Researcher: How does a small helical binder grip a site where exposed leucines and tyrosines lie among charged side chains and bare backbone? The target is a nucleotidyltransferase domain-containing protein from Luteolibacter.

Target sequence: MNALFSIHADEIARLCEKHGVLKLSAFGSSVREDFDPETSDVDVIAVFNSTREPGYADRYLDLALSLEQLFGRAVDLLTPGSIRNPHFASTLAQEAVSIYESQDHQAA

Starting binder: SKRRELTKKLKEAKDKGLSKEEIQKIFEEFMKEAKEEYEEEGDEEGSFEYEDIKNPMKDVLFDLVQ

The predicted pose of the binder on its target:
Amino acid sequence: MNALFSIHADEIARLCEKHGVLKLSAFGSSVREDFDPETSDVDVIAVFNSTREPGYADRYLDLALSLEQLFGRAVDLLTPGSIRNPHFASTLAQEAVSIYESQDHQAA
Amino acid sequence: SKRRELTKKLKEAKDKGLSKEEIQKIFEEFMKEAKEEYEEEGDEEGSFEYEDIKNPMKDVLFDLVQ
């Protein structure tokens, strides 16, 4: 696992719990050998407990910006429902690394 | 990425206390420009990024303008 995620594991968990995230995964260069610790963006995909209740915009926007502050670099935040390309979805299933899971999500 | 740019624009607009109508216009103008860039440049990656922006950000916009 990229040290970026292990070093910040407690704060990642705090942010995810605060913003109602059931699972957060990293993908792209941050989980591959071509990650540049000085310049590479961080790509993450979040499973929110709900995207249709009031306050969702705050949770999405604040999580994305908080992760940028935490990692000190650009962060792209995706959600599973936003992925329309089946080849990309298959790549994510093979490549993505879980960096946070809630107790409810793990029990499933 | 365009999604990250839009995220920052929406966060700034919300923090500044812009109206729901102003936030909606920011979103619509951003998406119009992104679509035009795809069509003018013929960039296949731009086409995928347009859909990847539009779909996740629709729920965000919906909540913001309620």

Modeller: It must cover greasy surface without stranding polar groups. Every structure and outcome here is computed, and none is measured. The binder's first helix faces target L61, L65 and nearby carboxylates, while its third runs from target N85 to A57.

Researcher: What do the binder substitutions K11M, F62L and D63N do?

Modeller: They underperform in silico. In the first helix, M11 gives up a salt bridge to target D62. In the third, L62 has no lasting contact, and N63 loses its hydrogen bond to target G55 while gaining one to E53. Lost charge may matter. The starting design remains the incumbent.

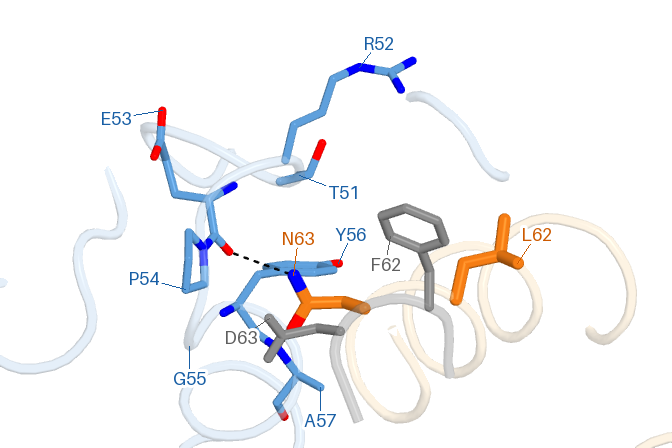
D63N and F62L near target R52 and G55 to A57, with old side chains gray, new ones orange and target residues blue. Throughout, dashed lines are the polar contacts of just the one model drawn; some don't hold up in repeat predictions, and the text doesn't count them.

Researcher: And S47M with D59F, in the third helix?

Modeller: This pair is more likely to bind, by the model, and becomes the incumbent. F59 trades polar bonds with target T51 and R52 for ring contact with R52 and Y56, plausibly burying more surface. Binder D52 also reaches target S82 and R84. M47 has no stable partner, but the credit cannot be divided.

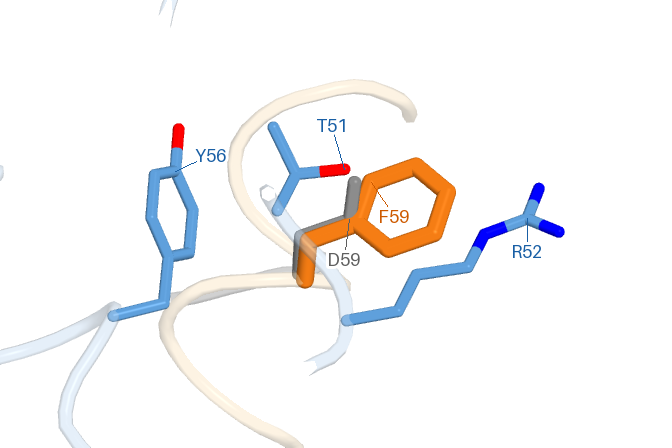
D59F beside target T51, R52 and Y56.

Researcher: S1Y and R4N, at the binder's N-terminus?

Modeller: The variant is far less likely to bind, by the model. S1 hydrogen-bonds to target D76 and R4 pairs with target E68. Without them no reliable placement emerges, so the new contacts are unknown.

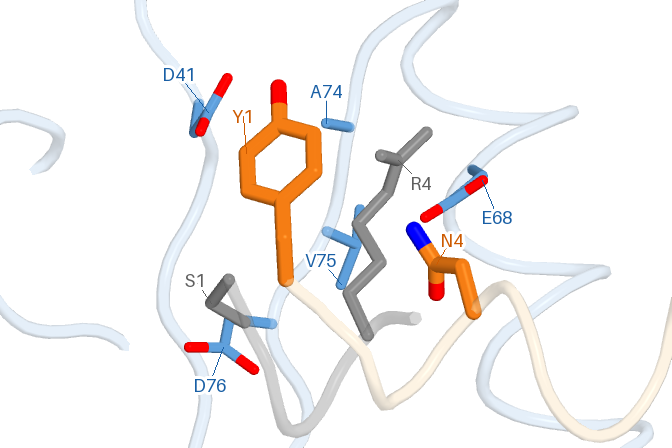
R4N and S1Y laid onto the earlier pose, near target E68 and D76.

Researcher: What about K8R, D15N and P56L?

Modeller: They underperform badly in silico. Binder K8 pairs with target E68, D15 has no regular partner, and P56 rests against target G81 and S82. The variant's position is uncertain, leaving the cause unexplained.

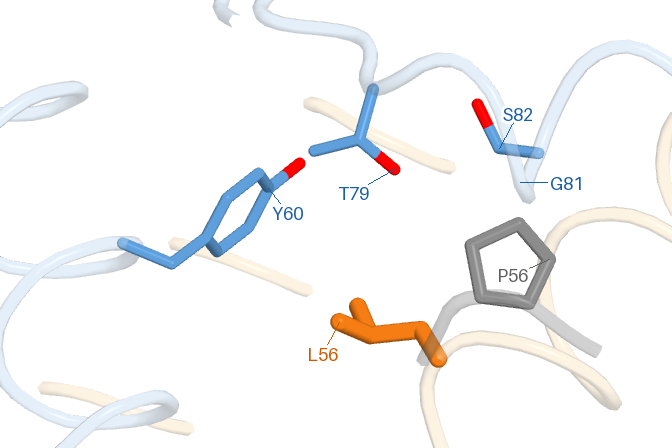
P56L near target Y60, G81 and S82.

Researcher: R3Y, L10I and D52R?

Modeller: These are predicted to destabilize the complex greatly. Y3 reaches target Y60 but forfeits the salt bridge to D76, and I10 only grazes target L61. The new arginine leaves target S82 and R84 for D43 and D76. The added bonds apparently cannot offset poorer coverage of target L61.

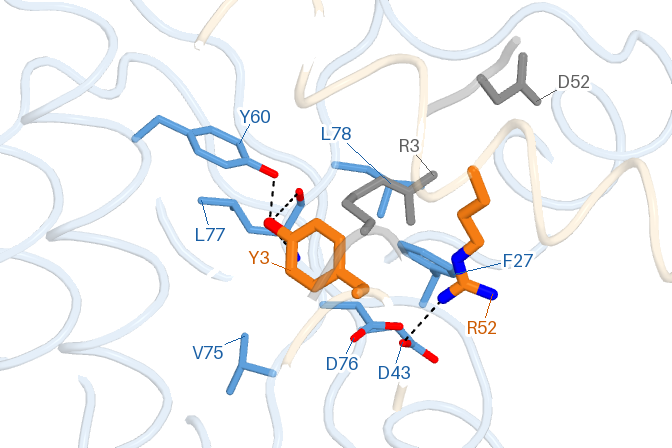
R3Y and D52R among target D43, Y60, D76 and L78.

Researcher: P56A with V60A, both in the third helix?

Modeller: Binding is much less likely, by the model. The alanine at 56 merely brushes target T79 and S82. Binder V60 touches target Y56, A57, Y60 and L61, whereas alanine misses the last two, probably leaving a hydrophobic gap.

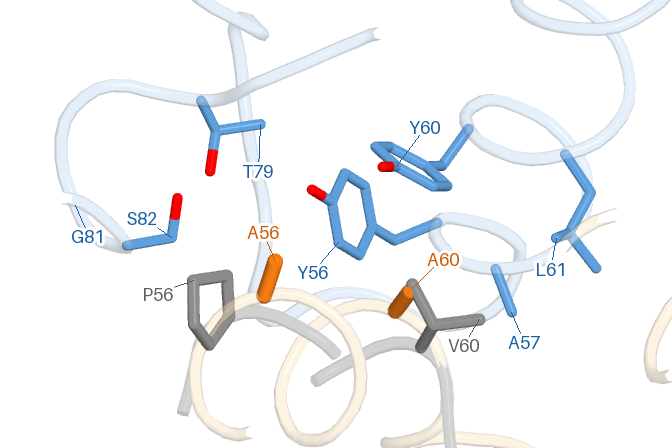
V60A and P56A near target Y60, L61 and S82.

Researcher: F48M, F59I and L64F, along that same helix?

Modeller: The prediction is a strongly destabilized complex. M48 loses target R84 and P86, I59 loses target R52, and F64 reaches nothing new. Flat rings may suit 48 and 59 better.

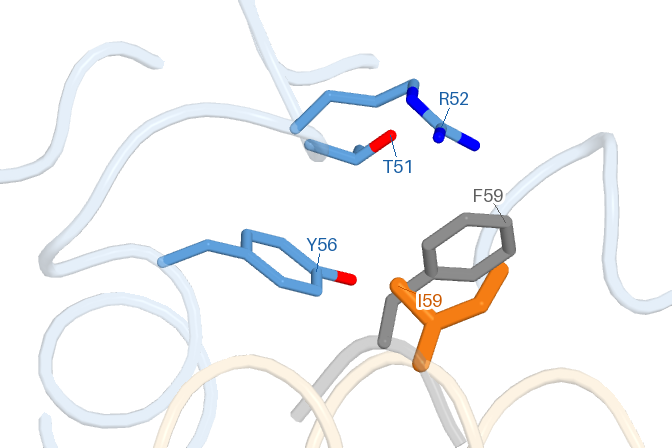
F59I beside target R52 and Y56.

Researcher: D52S and D63E?

Modeller: In silico, they underperform. S52 drops the hydrogen bond to the target's R84 backbone. E63 keeps its backbone bonds, but binder T7 and L10 leave target L61, so the longer side chain may shift the binder.

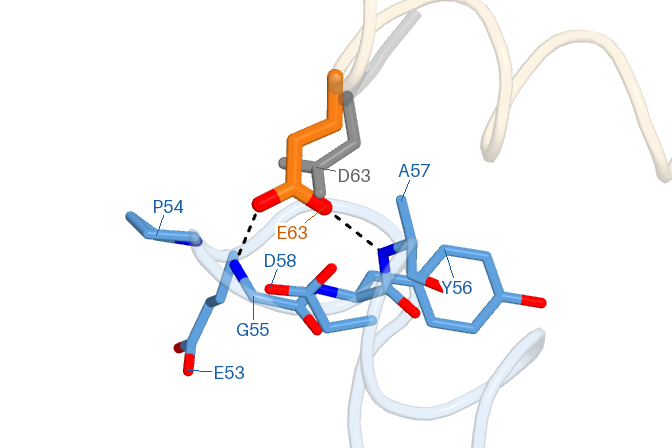
D63E beside target G55, Y56 and A57.

Researcher: L10F, K11R and L64F?

Modeller: The model makes binding far less likely. Both phenylalanines keep the leucines' partners, and R11 retains the salt bridge to target D62. Yet R11 and binder V60 lose target L61, which suggests crowding around it.

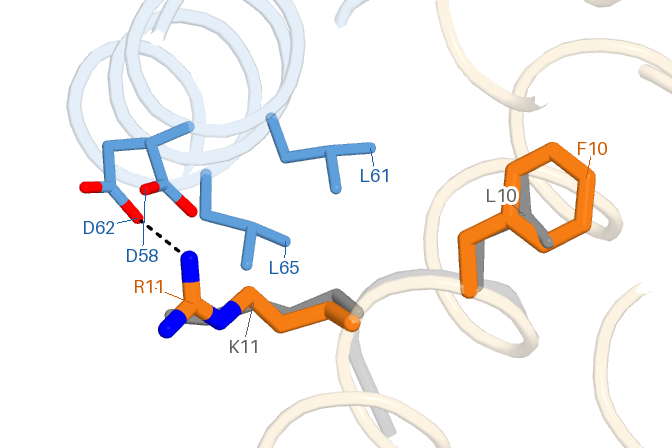
K11R and L10F near target L61, D62 and L65.

Researcher: R3Q with D63L?

Modeller: That combination underperforms heavily in silico. Q3 loses the salt bridge to target D76. Leucine's side chain cannot accept hydrogen bonds from the target's G55 to A57 backbone, and the binder settles differently, with L63 at target K23.

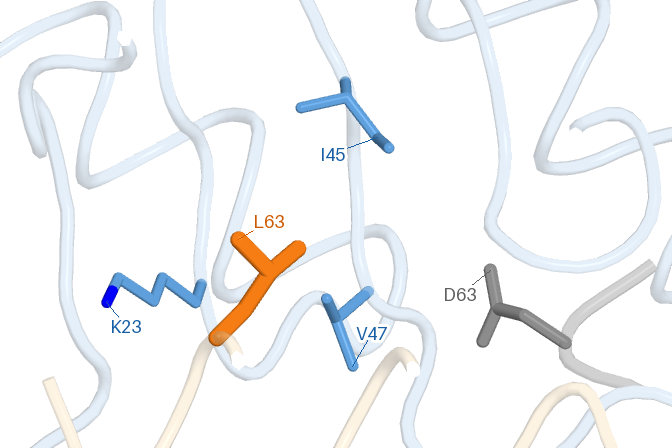
D63L, with the old binder laid onto the new pose, near target K23, I45 and V47.

Researcher: R4Y and L64N?

Modeller: A large destabilization is predicted. Y4 reduces the salt bridge with target E68 to a hydrogen bond, and binder R3 loses its own bridge to D76. Polar N64 leaves target A57 and L61. Both ionic and nonpolar contact seem to suffer.

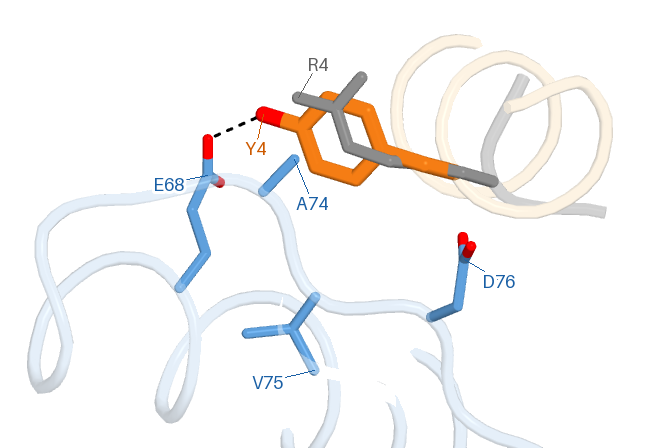
R4Y near target E68, A74 and D76.

Researcher: R3I and F59Y?

Modeller: They are less likely to bind, by the model. Y59 adds a hydrogen bond to target R52, but I3 only skims the target strand carrying D76. The missing salt bridge is a plausible cost.

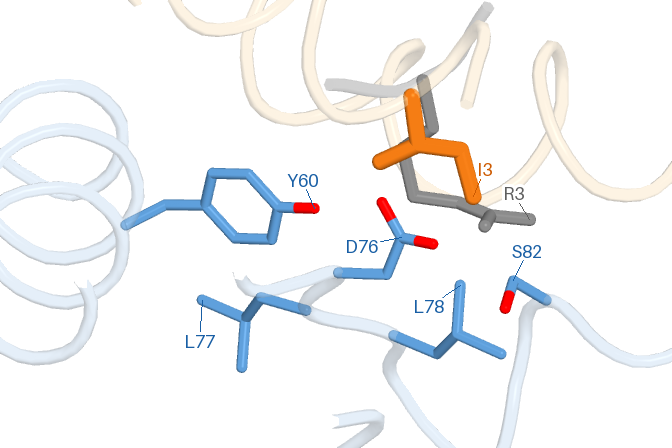
R3I beside target Y60, D76 and L78.

Researcher: E45Q and L64Y, in the third helix?

Modeller: The incumbent outperforms them by far in silico. Q45 loses a faint contact with target N85, while Y64 still touches target A57 and L61. The contacts hardly explain so large a drop, though the ring may be too bulky.

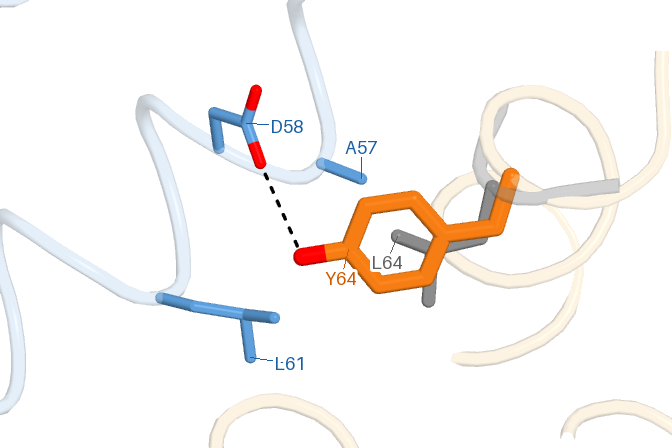
L64Y beside target A57, D58 and L61.

Researcher: R4H with V60M?

Modeller: Together they are predicted to destabilize the complex severely. H4 hydrogen-bonds to target E68 without the salt bridge. M60 loses target L61, and binder F59 loses target Y56, so compact valine may fit better.

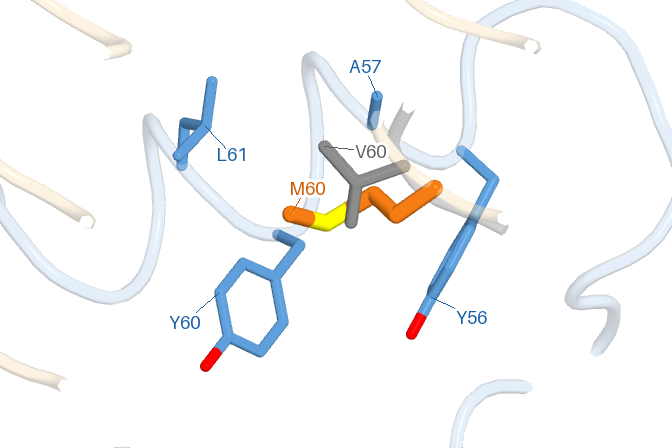
V60M among target Y56, A57, Y60 and L61.

Researcher: D52N, P56L and M57F, in the third helix?

Modeller: This set outperforms the incumbent in silico and replaces it. N52 exchanges the bond to target R84 for hydrogen bonds to S82's side chain and backbone. L56 extends to target Y60 and L78, and F57 keeps methionine's contact with Y60. Fuller hydrophobic coverage may help, though no substitution is isolated and P56L also appears in a losing round.

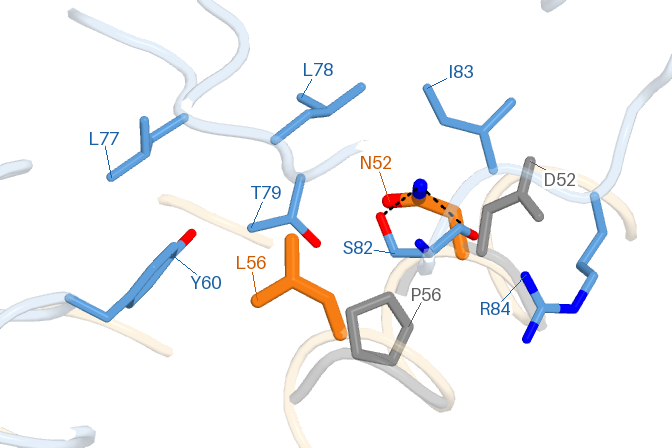
P56L and D52N near target Y60, L78 and S82.

Researcher: N55H and D63V?

Modeller: By the model, binding becomes far less likely. H55 hydrogen-bonds to target R84 but leaves S82, and V63 has no lasting contact. Aspartate caps the exposed backbone amides at the start of the target's Y56 helix, which valine cannot do, a likely source of the loss.

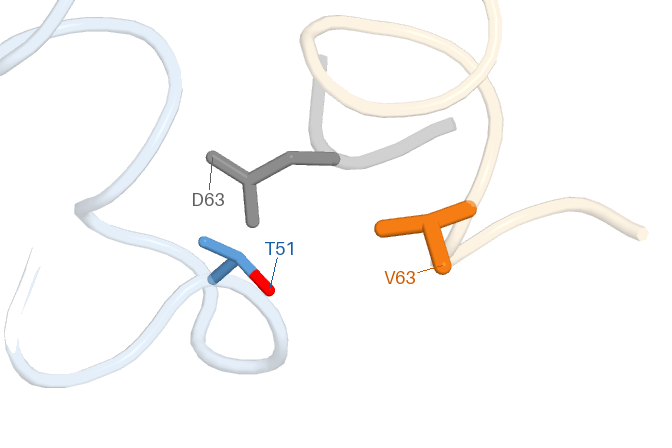
D63V, with the old binder laid onto the new pose, near target T51.

Researcher: E37D, in the middle helix, with F62K?

Modeller: Predicted stability is about the same, and the incumbent stays. Neither position holds a target contact before or after, which probably explains the tolerance.

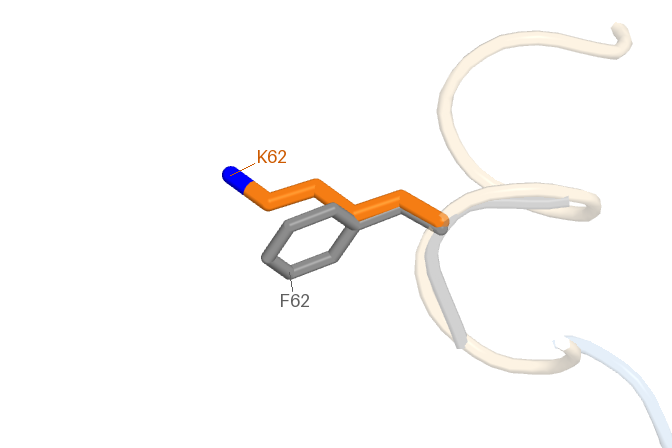
F62K, with no target residue close enough to be drawn.

Researcher: K8R, with E29D in the middle helix?

Modeller: They perform on a par with the incumbent in silico and are not kept. R8 stays against target L65 and adds a salt bridge to E68, while position 29 remains without a partner. An extra exposed ion pair may be worth little.

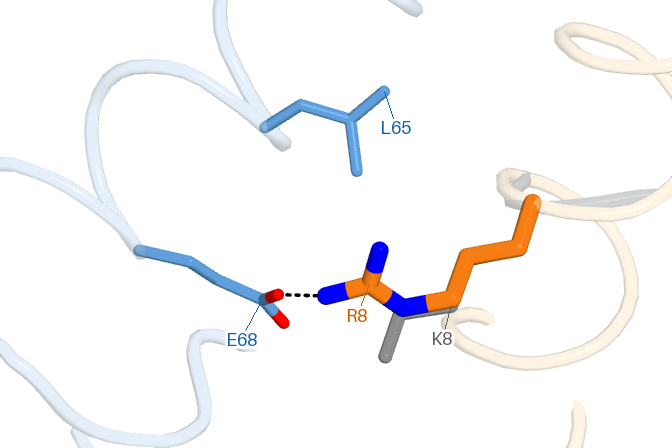
K8R beside target L65 and E68.

Researcher: Which design is best overall?

Modeller: The one carrying S47M, D52N, P56L, M57F and D59F. It far outperforms the start in silico, with a confidently predicted interface.

Final binder: SKRRELTKKLKEAKDKGLSKEEIQKIFEEFMKEAKEEYEEEGDEEGMFEYENIKNLFKFVLFDLVQ

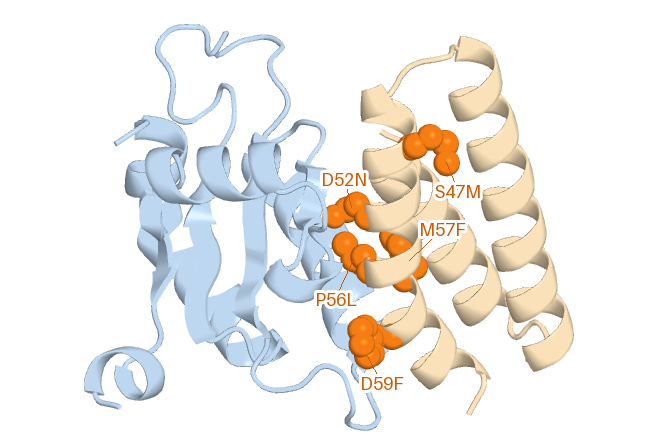
The final complex, with the target pale blue, the binder pale orange and side chains that differ from the start as orange spheres.

Researcher: What does this target want from a binder?

Modeller: The predictions favor a closely fitted hydrophobic center with polar anchors around it, though every round combines substitutions, so individual preferences are inferences. Binder L10, L56, F57, V60 and L64 cover the patch formed by target A57, Y60, L61 and L78. Binder F59 lies against target R52 and Y56, and F48 against N85 and P86.

Around that center, the favored anchors are R3, R4 and K11, facing target D76, E68 and D62. A short carboxylate at 63 caps the target helix, and asparagine at 52 bonds to target S82. The predictions argue against removing those charges, putting rings or a polar group at 64, or resizing V60.